Scientist: The target is YobS, an uncharacterized helix-turn-helix transcriptional regulator from Bacillus subtilis: MSPRIGLTQKMIVDAAAEIADQEGVNGVSLAALSKKMNVRPPSLYNHINGLQAIRAELAVRGLTKLFDQMADSVTERKGDSAMLSLAHAYVDFAIENPGYYEAALLKVHDKRTEIVSDQIVCLVTKLLIENGYASEKTAIHATRGLRSLLHGFTVLIAKEAFEREEDILESLSFSIRTFLSGLLINNKNIM

The starting design is a 65-residue minibinder: LDFDPREVRDAISDFFRANAPAFNKAFDESEEAERAFAEFLPRVEALEEVLDDLDAELDPYYYYW

Here is the predicted structure of the unmutated complex.
Amino acid sequence: MSPRIGLTQKMIVDAAAEIADQEGVNGVSLAALSKKMNVRPPSLYNHINGLQAIRAELAVRGLTKLFDQMADSVTERKGDSAMLSLAHAYVDFAIENPGYYEAALLKVHDKRTEIVSDQIVCLVTKLLIENGYASEKTAIHATRGLRSLLHGFTVLIAKEAFEREEDILESLSFSIRTFLSGLLINNKNIM
Amino acid sequence: LDFDPREVRDAISDFFRANAPAFNKAFDESEEAERAFAEFLPRVEALEEVLDDLDAELDPYYYYW
């Protein structure tokens, strides 16, 4: 006899991601989930431990997907090429997956988010140091600057704030190149 | 704190998991019961959020990203 397919944790988190894409992470509630999935709210607890557990699962998935896309983008690349590829991969992920991107920014109490977040930081800091943009002393500051630029582009793109005809991705590349040039100057002066 | 917020969150989850069939049967038999539960559910979610916030204050994480 084949087992019957019933409600699963994966289905619940997938539905939550769809709600987050359309209404934002704050739209994810047990009421909204139960309505979307055509189940009653107590039945969700058979598969997940409440709303905060769902938010944690979204955050872990979002961070993991972001890391994977960034890591893939820099494979066999160096210097400006690697950093530009990584920057475009970040923005592409965030635009294509708005719910998971918002979830990746959540402050959740789950050790798995700490682990994946550290993987992302290590990827970026290693690239910055190996390519001469930063030292062990400055790599975190440089990573924060880079993330701020990428987040700013992501938010403004999502809000359709760039209304002029100039190509937005060219502006992104220009900003990243300018930032990297400043990092090189600062790293030579500190060194 | 005099209690562990994580243990309280687990107890809330265990309660709803253990009683899901009873709740669903009650909802089949009473639209008023289902409506009352729908009004109650946001309060459970708010409590779970407060418990998560208290847990975070006791064991804060750094976001490296």
């Amino acid at each position: 006899m084949s087992p019957r397919i019933g409600l699963t944790q994966k289905m619940i988190v997938d539905a939550a991601a769809e709600i987050a894409d359309q209404e934002g992470v704050n739209g994810v509630s047990l009421a909204a989930l139960s309505k979307k999935m055509n189940v009653r709210p107590p039945s969700l607890y058979n598969h997940i431990n409440g709303l905060q557990a769902i938010r944690a699962e979204l955050a872990v998935r979002g961070l993991t997907k972001l890391f994977d896309q960034m890591a893939d983008s820099v494979t066999e690349r160096k210097g400006d090429s690697a950093m530009l590829s990584l920057a475009h991969a970040y923005v592409d992920f965030a635009i294509e997956n708005p719910g998971y991107y918002e979830a990746a920014l959540l402050k959740v109490h789950d050790k798995r988010t700490e682990i994946v977040s550290d993987q992302i930081v290590c990827l970026v800091t290693k690239l910055l140091i190996e390519n001469g943009y930063a030292s062990e002393k400055t790599a975190i500051h440089a990573t924060r600057g880079l993330r701020s630029l990428l987040h700013g582009f992501t938010v403004l793109i999502a809000k359709e704030a760039f209304e002029r005809e100039e190509d937005i991705l060219e502006s992104l590349s220009f900003s990243i190149r300018t930032f990297l040039s400043g990092l090189l100057i600062n790293n030579k002066n500190i060194m | 704190l005099d209690f562990d917020p994580r243990e309280v969150r687990d107890a809330i989850s265990d309660f709803f998991r253990a009683n899901a069939p009873a709740f669903n049967k009650a909802f089949d038999e009473s639209e008023e019961a289902e409506r009352a539960f729908a009004e109650f559910l946001p309060r459970v979610e708010a409590l779970e959020e407060v418990l998560d916030d208290l847990d975070a204050e006791l064991d804060p994480y750094y976001y490296y990203w």

Where do they meet?

Colleague: The binder's two helices cover a target patch around R40, P42, Y45 and N49. The end of helix 2 passes target H109, and the tail sets W65 among target Y90, I120, V121 and R147. All structures and binding effects here are computed, and confirming them would take experiments.

Scientist: With the start as the current lead, what does L41→F/Y61→N do?

Colleague: It comes out level in the prediction, so neither mutation is kept. On helix 2, phenylalanine retains leucine's contacts with target L30 and P41, trading A31 for Y45. In the tail, Y61 has no stable partner, and asparagine only grazes target E114.

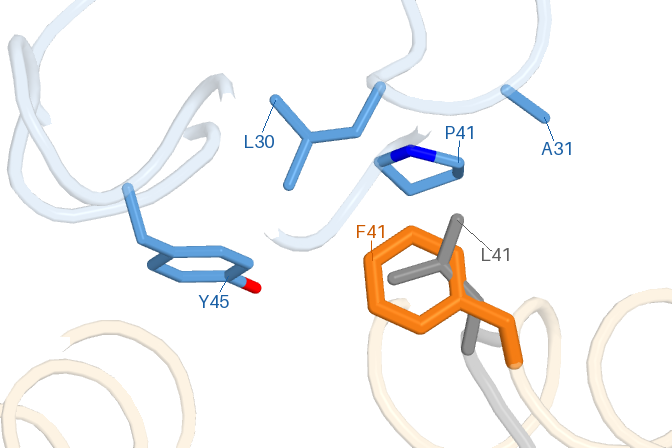
L41→F beside target L30, A31, P41 and Y45, with the old side chain gray, the new one orange and target residues blue. Throughout, dashed lines are the polar contacts of just the one model drawn; some don't hold up in repeat predictions, and the text doesn't count them.

Scientist: And S13→F/F27→Q, both on helix 1?

Colleague: That mutant comes out behind. F13 lies against target Y45, N49 and G50 but lacks serine's hydrogen bond to the N49 backbone. Q27 stays with target R40 and gives up phenylalanine's packing against P42. Either loss could matter.

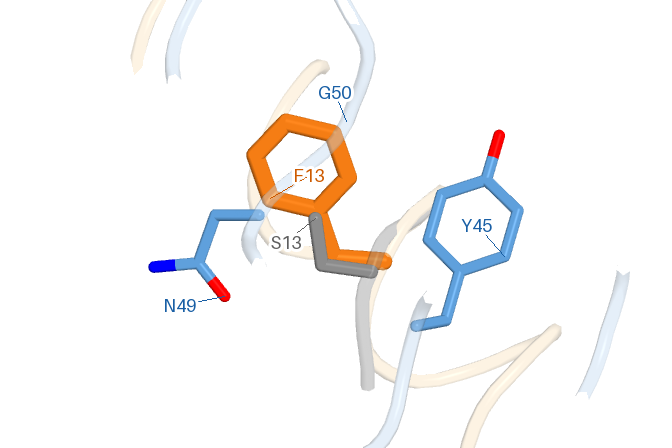
S13→F with target Y45, N49 and G50.

Scientist: What about N24→T/A56→Q?

Colleague: It falls behind in the prediction. In the current lead, N24 on helix 1 hydrogen-bonds to target R40 and S43, while A56 on helix 2 touches target H109. The mutant cannot be placed reliably, so its contacts offer no explanation.

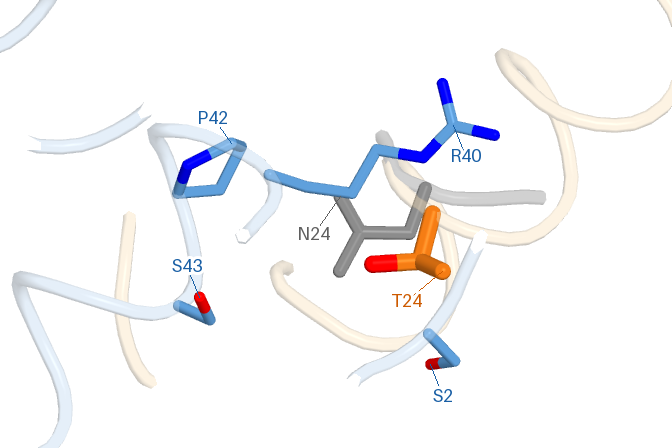
N24→T near target R40, P42 and S43.

Scientist: How does D52→Q/W65→L fare?

Colleague: Slightly behind. Binder position 52, on helix 2, rests against target Q52 either way. At the tail's tip, leucine still reaches target I120 and R147 but loses Y90 and V121, among others, suggesting that it fills this largely hydrophobic pocket less fully than tryptophan.

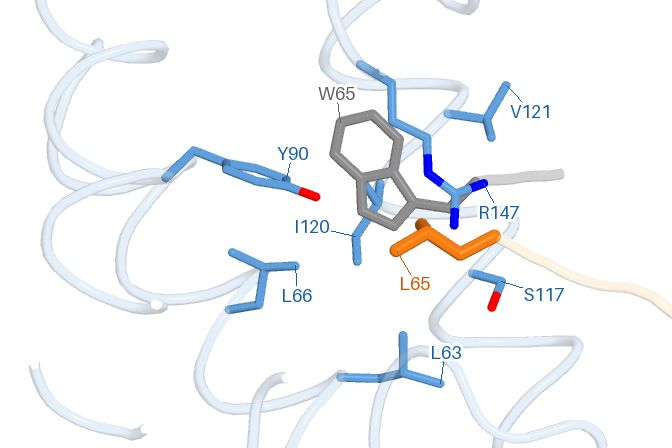
W65→L among target L63, Y90, S117, I120, V121 and R147.

Scientist: What happens with S13→A/A20→S?

Colleague: The prediction hardly moves. A13 remains against target Y45 and N49 without serine's hydrogen bond, and S20, further along helix 1, touches target P42 as alanine does. Exchanging small side chains seems tolerable here.

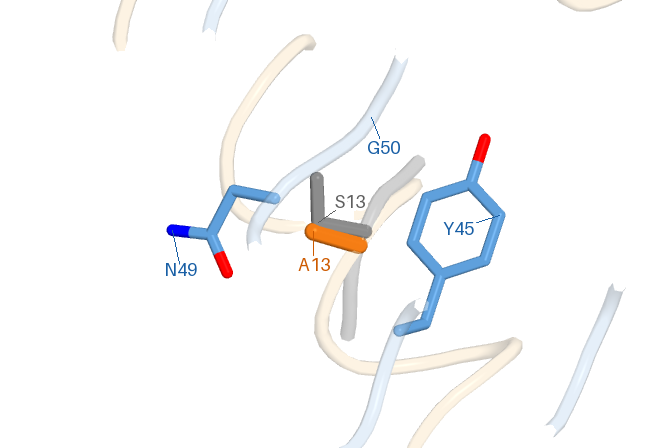
S13→A beside target Y45, N49 and G50.

Scientist: And D55→T/W65→F?

Colleague: It ties, roughly, with the current lead. T55 on helix 2 lets go of target H109, and F65 retains only S117 and V121 of the target pocket. Binder D52 gains hydrogen bonding to H109, which may compensate, but the contacts don't settle it.

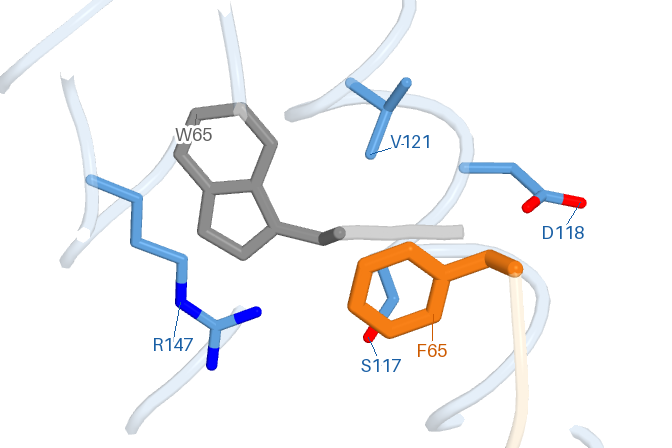
W65→F with target S117, V121 and R147, the old binder laid onto the new pose.

Scientist: What about the neighboring pair D55→A/A56→L?

Colleague: This one comes out ahead in the prediction and becomes the current lead. A55 keeps its contact with target H109 while shedding a charge. Where A56 touches only H109, leucine spans target K107, V108 and H109, and binder R6 and D52 also engage that histidine. Fuller coverage of this loop plausibly helps, though neither mutation can be credited alone.

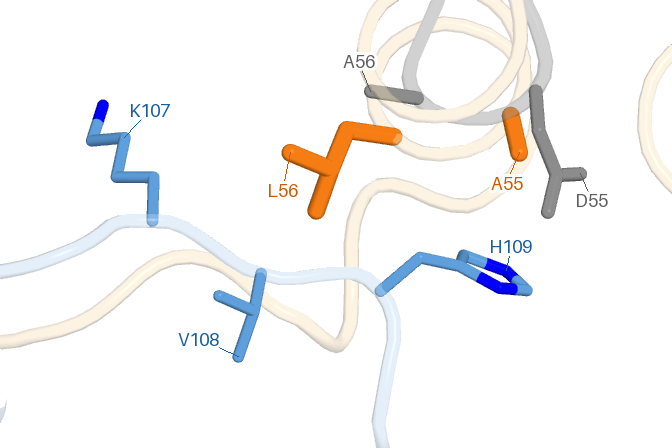
D55→A/A56→L with target K107, V108 and H109.

Scientist: From there, what does A20→M/F27→K do?

Colleague: It lands far behind, with no trustworthy model of the complex. In the current lead, A20 and F27 both lie against target P42. Methionine might crowd that proline, and lysine brings charge to a nonpolar contact, but both ideas are conjecture.

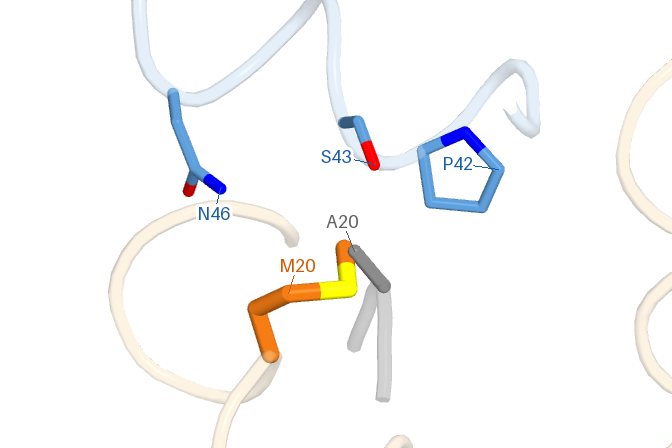
A20→M near target P42, S43 and N46.

Scientist: And L56→Y/Y62→S?

Colleague: The prediction puts it far behind. Y56 holds on to target H109 but loses leucine's contacts with K107 and V108. Tail position 62 only skims the target before and after, so I suspect the rigid ring at 56 fits the loop poorly, although the pair doesn't isolate it.

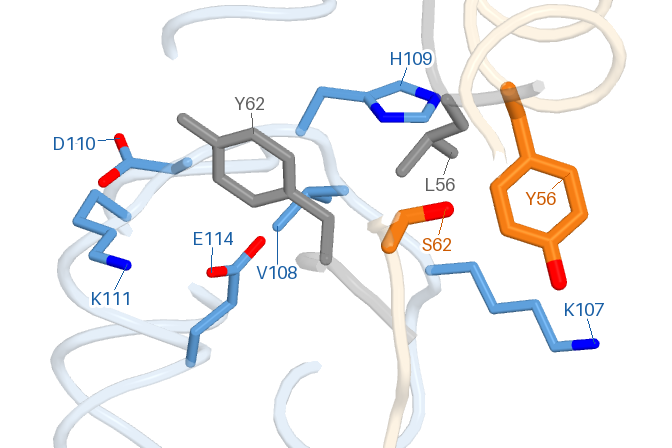
L56→Y/Y62→S with target K107, V108, H109 and E114.

Scientist: How about S13→A/W65→Y?

Colleague: That comes out behind. A13 preserves the packing against target Y45 and N49. Y65 keeps target V121 but exchanges I120, T143 and R147 for S117, I140 and R144. Since A13 is tolerated in an earlier mutant, the altered fit at 65 is the likelier cause.

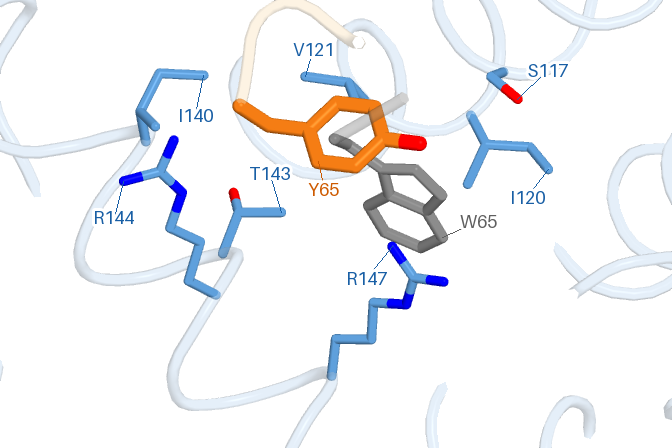
W65→Y among target S117, I120, V121, I140, T143, R144 and R147.

Scientist: Where does E48→T/Y63→E come out?

Colleague: Behind the current lead. E48 on helix 2 hydrogen-bonds to target Y45 and the L51 backbone, whereas threonine, probably too short, merely brushes target Q52. In the tail, E63 replaces a marginal contact with a salt bridge to target R144, which apparently cannot make up the difference.

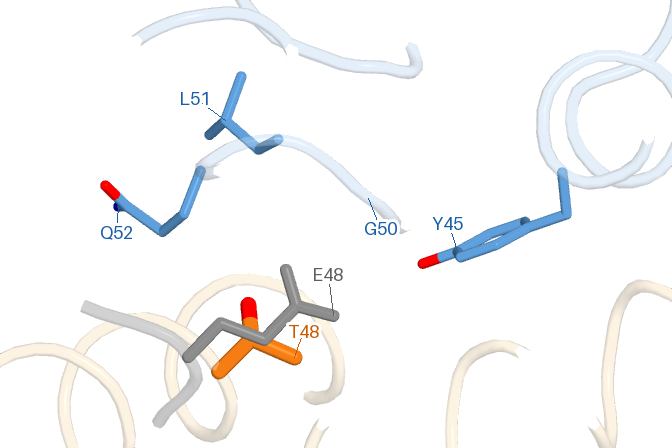
E48→T beside target Y45, G50, L51 and Q52.

Scientist: And Y61→D/W65→L, both in the tail?

Colleague: This mutant also trails in the prediction. Y61 lies along target K111 and E114 in the current lead, while aspartate scarcely reaches E114 and shares its negative charge. L65 touches only target S117, losing tryptophan's hydrophobic partners. Both changes may loosen the tail.

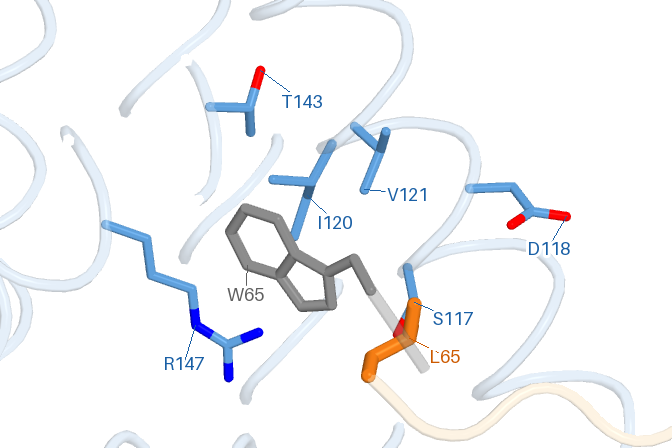
W65→L with target S117, I120, V121, T143 and R147.

Scientist: What does D10→Q/F27→M give?

Colleague: It comes out ahead, and both mutations join the current lead. On helix 1, D10 has no lasting contact, but the longer, neutral glutamine hydrogen-bonds to target N49. Methionine, flexible and nonpolar, preserves phenylalanine's packing against target R40 and P42, although binder N24 loses its backbone bond to R40. The gain could come from either mutation or both.

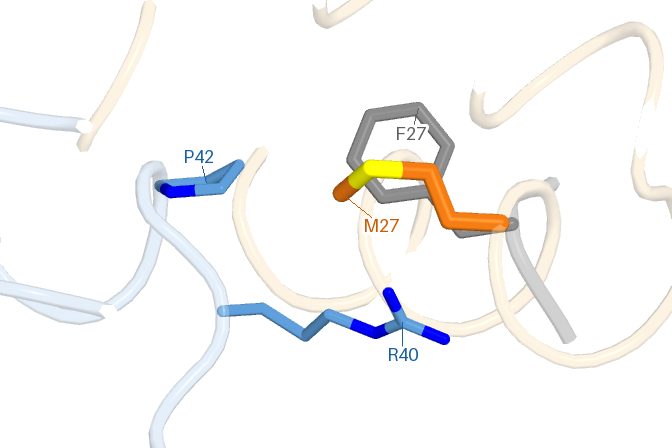
F27→M beside target R40 and P42.

Scientist: What about S13→W/W65→Q?

Colleague: It drops far behind in the prediction. W13 touches more of the target than serine does, adding L30, I48 and G50, but the binder shifts, and its Q10 and E48 lose their hydrogen bonds to target N49 and Y45, respectively. Polar Q65 leaves the pocket for target K107. The extra contacts at 13 seem not to repay the disruption elsewhere.

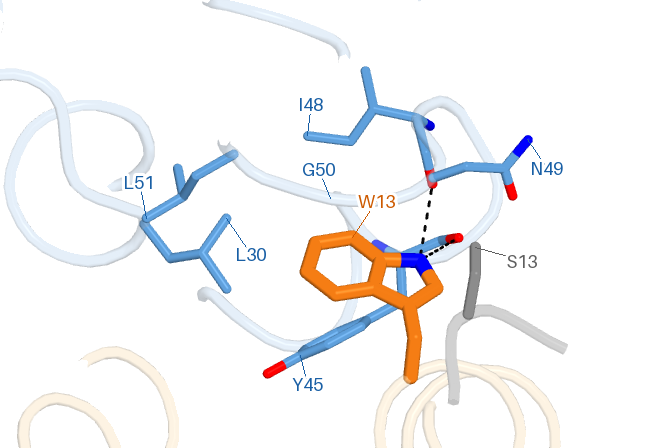
S13→W among target L30, Y45, I48, N49 and G50.

Scientist: And E34→W/E48→T on helix 2?

Colleague: Far behind as well. The mutations remove E34's salt bridge to target R40 and the carboxylate that E48 offers to target Y45 and L51. Losing both polar anchors is a plausible cause, but the mutant's placement is too uncertain to check.

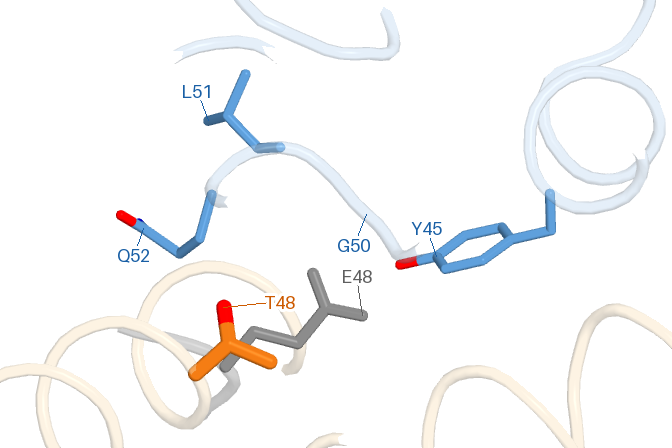
E48→T near target Y45, G50, L51 and Q52.

Scientist: How does R6→Q/D52→T compare?

Colleague: The prediction places it ahead, making it the current lead. Early in helix 1, Q6 keeps arginine's packing against target H109 and adds a hydrogen bond. T52 stays against target Q52 while releasing H109, and binder Y62 and W65 pick up target E114 and Y90, respectively. Neutral side chains may suit the histidine's surroundings, though the separate contributions are unresolved.

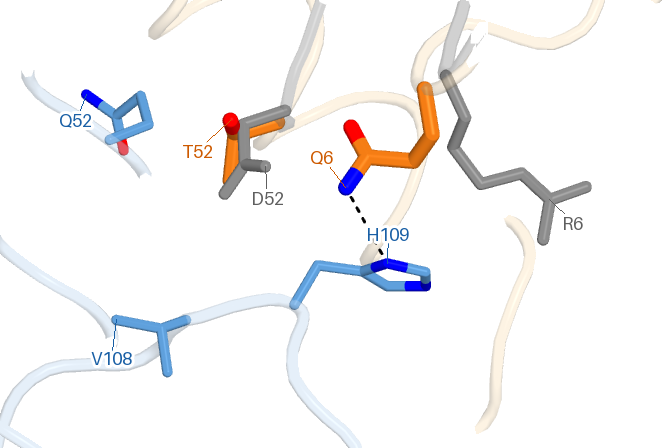
R6→Q/D52→T with target Q52, V108 and H109.

Scientist: What happens with Q10→Y/Y63→Q?

Colleague: It comes out about even and isn't carried forward. Y10 loses glutamine's hydrogen bond to target N49, and Q63, like the tyrosine it replaces, makes only glancing contact. New contacts from binder L56 to target V108, and from binder Y62 to target K111, may offset the loss.

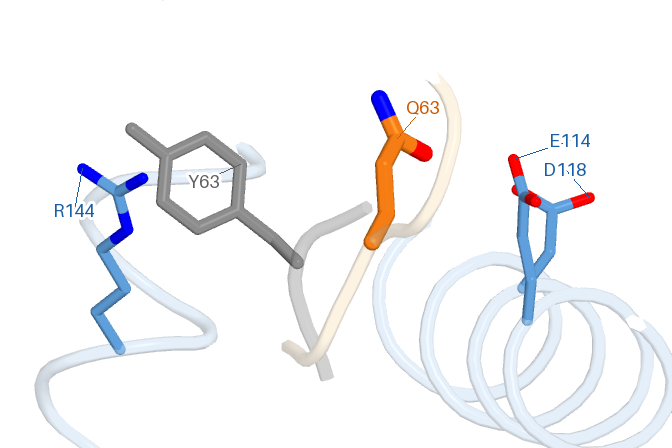
Y63→Q near target E114, D118 and R144.

Scientist: And S13→A/Y61→D?

Colleague: The prediction is essentially unchanged, so the current lead stands. A13 still sits against target Y45 and N49, minus the hydrogen bond. D61 gives up tyrosine's contact with target K107, while binder Y62 gains hydrogen bonds to target V108 and T113, perhaps because the tail can rearrange.

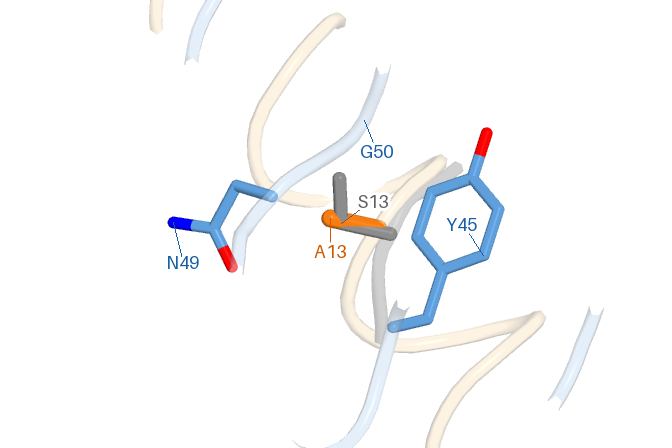
S13→A with target Y45, N49 and G50.

Scientist: Which design is best overall?

Colleague: The one carrying R6→Q/D10→Q/F27→M/D52→T/D55→A/A56→L. It comes out far ahead of the start in the prediction, with moderate confidence in its modelled interface: LDFDPQEVRQAISDFFRANAPAFNKAMDESEEAERAFAEFLPRVEALEEVLTDLALELDPYYYYW

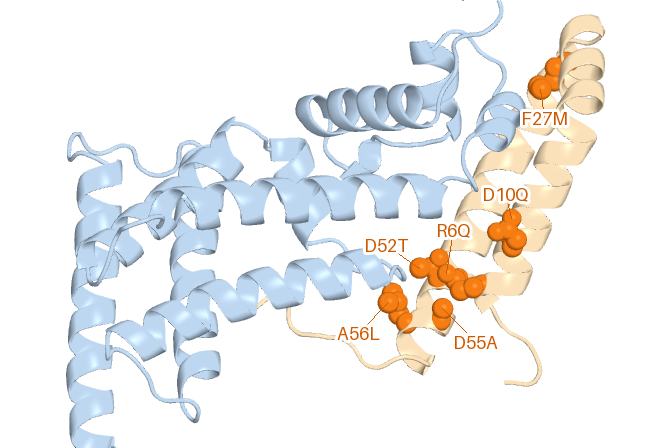
The whole final complex, with the target pale blue, the binder pale orange and side chains that differ from the start as orange spheres.

Scientist: So what does this target want from a binder?

Colleague: The predictions favor nonpolar packing around target P41, P42 and Y45, supplied by binder F16, A20, F23, M27, F37 and L41. Polar anchors flank it: binder D28 and E34 pair with target R40, binder N24 bonds to target S43, and binder E45 and E48 reach the target backbone at L30 and L51. Binder position 13 does well with a small side chain, serine or alanine, and Q10 offers target N49 a hydrogen bond that appears dispensable.

Around the target's H109 loop and Q52, they favor neutral binder residues: glutamine at 6, threonine at 52, alanine at 55 and leucine at 56. Tryptophan at 65 is the safest fit for the hydrophobic pocket, although phenylalanine holds level in one mutant.

They disfavor mutants with large aromatics at binder position 13, polar residues at 27, threonine at 48, tyrosine at 56, or leucine, tyrosine or glutamine at 65. Because the mutations come in pairs, each single-position preference remains an inference.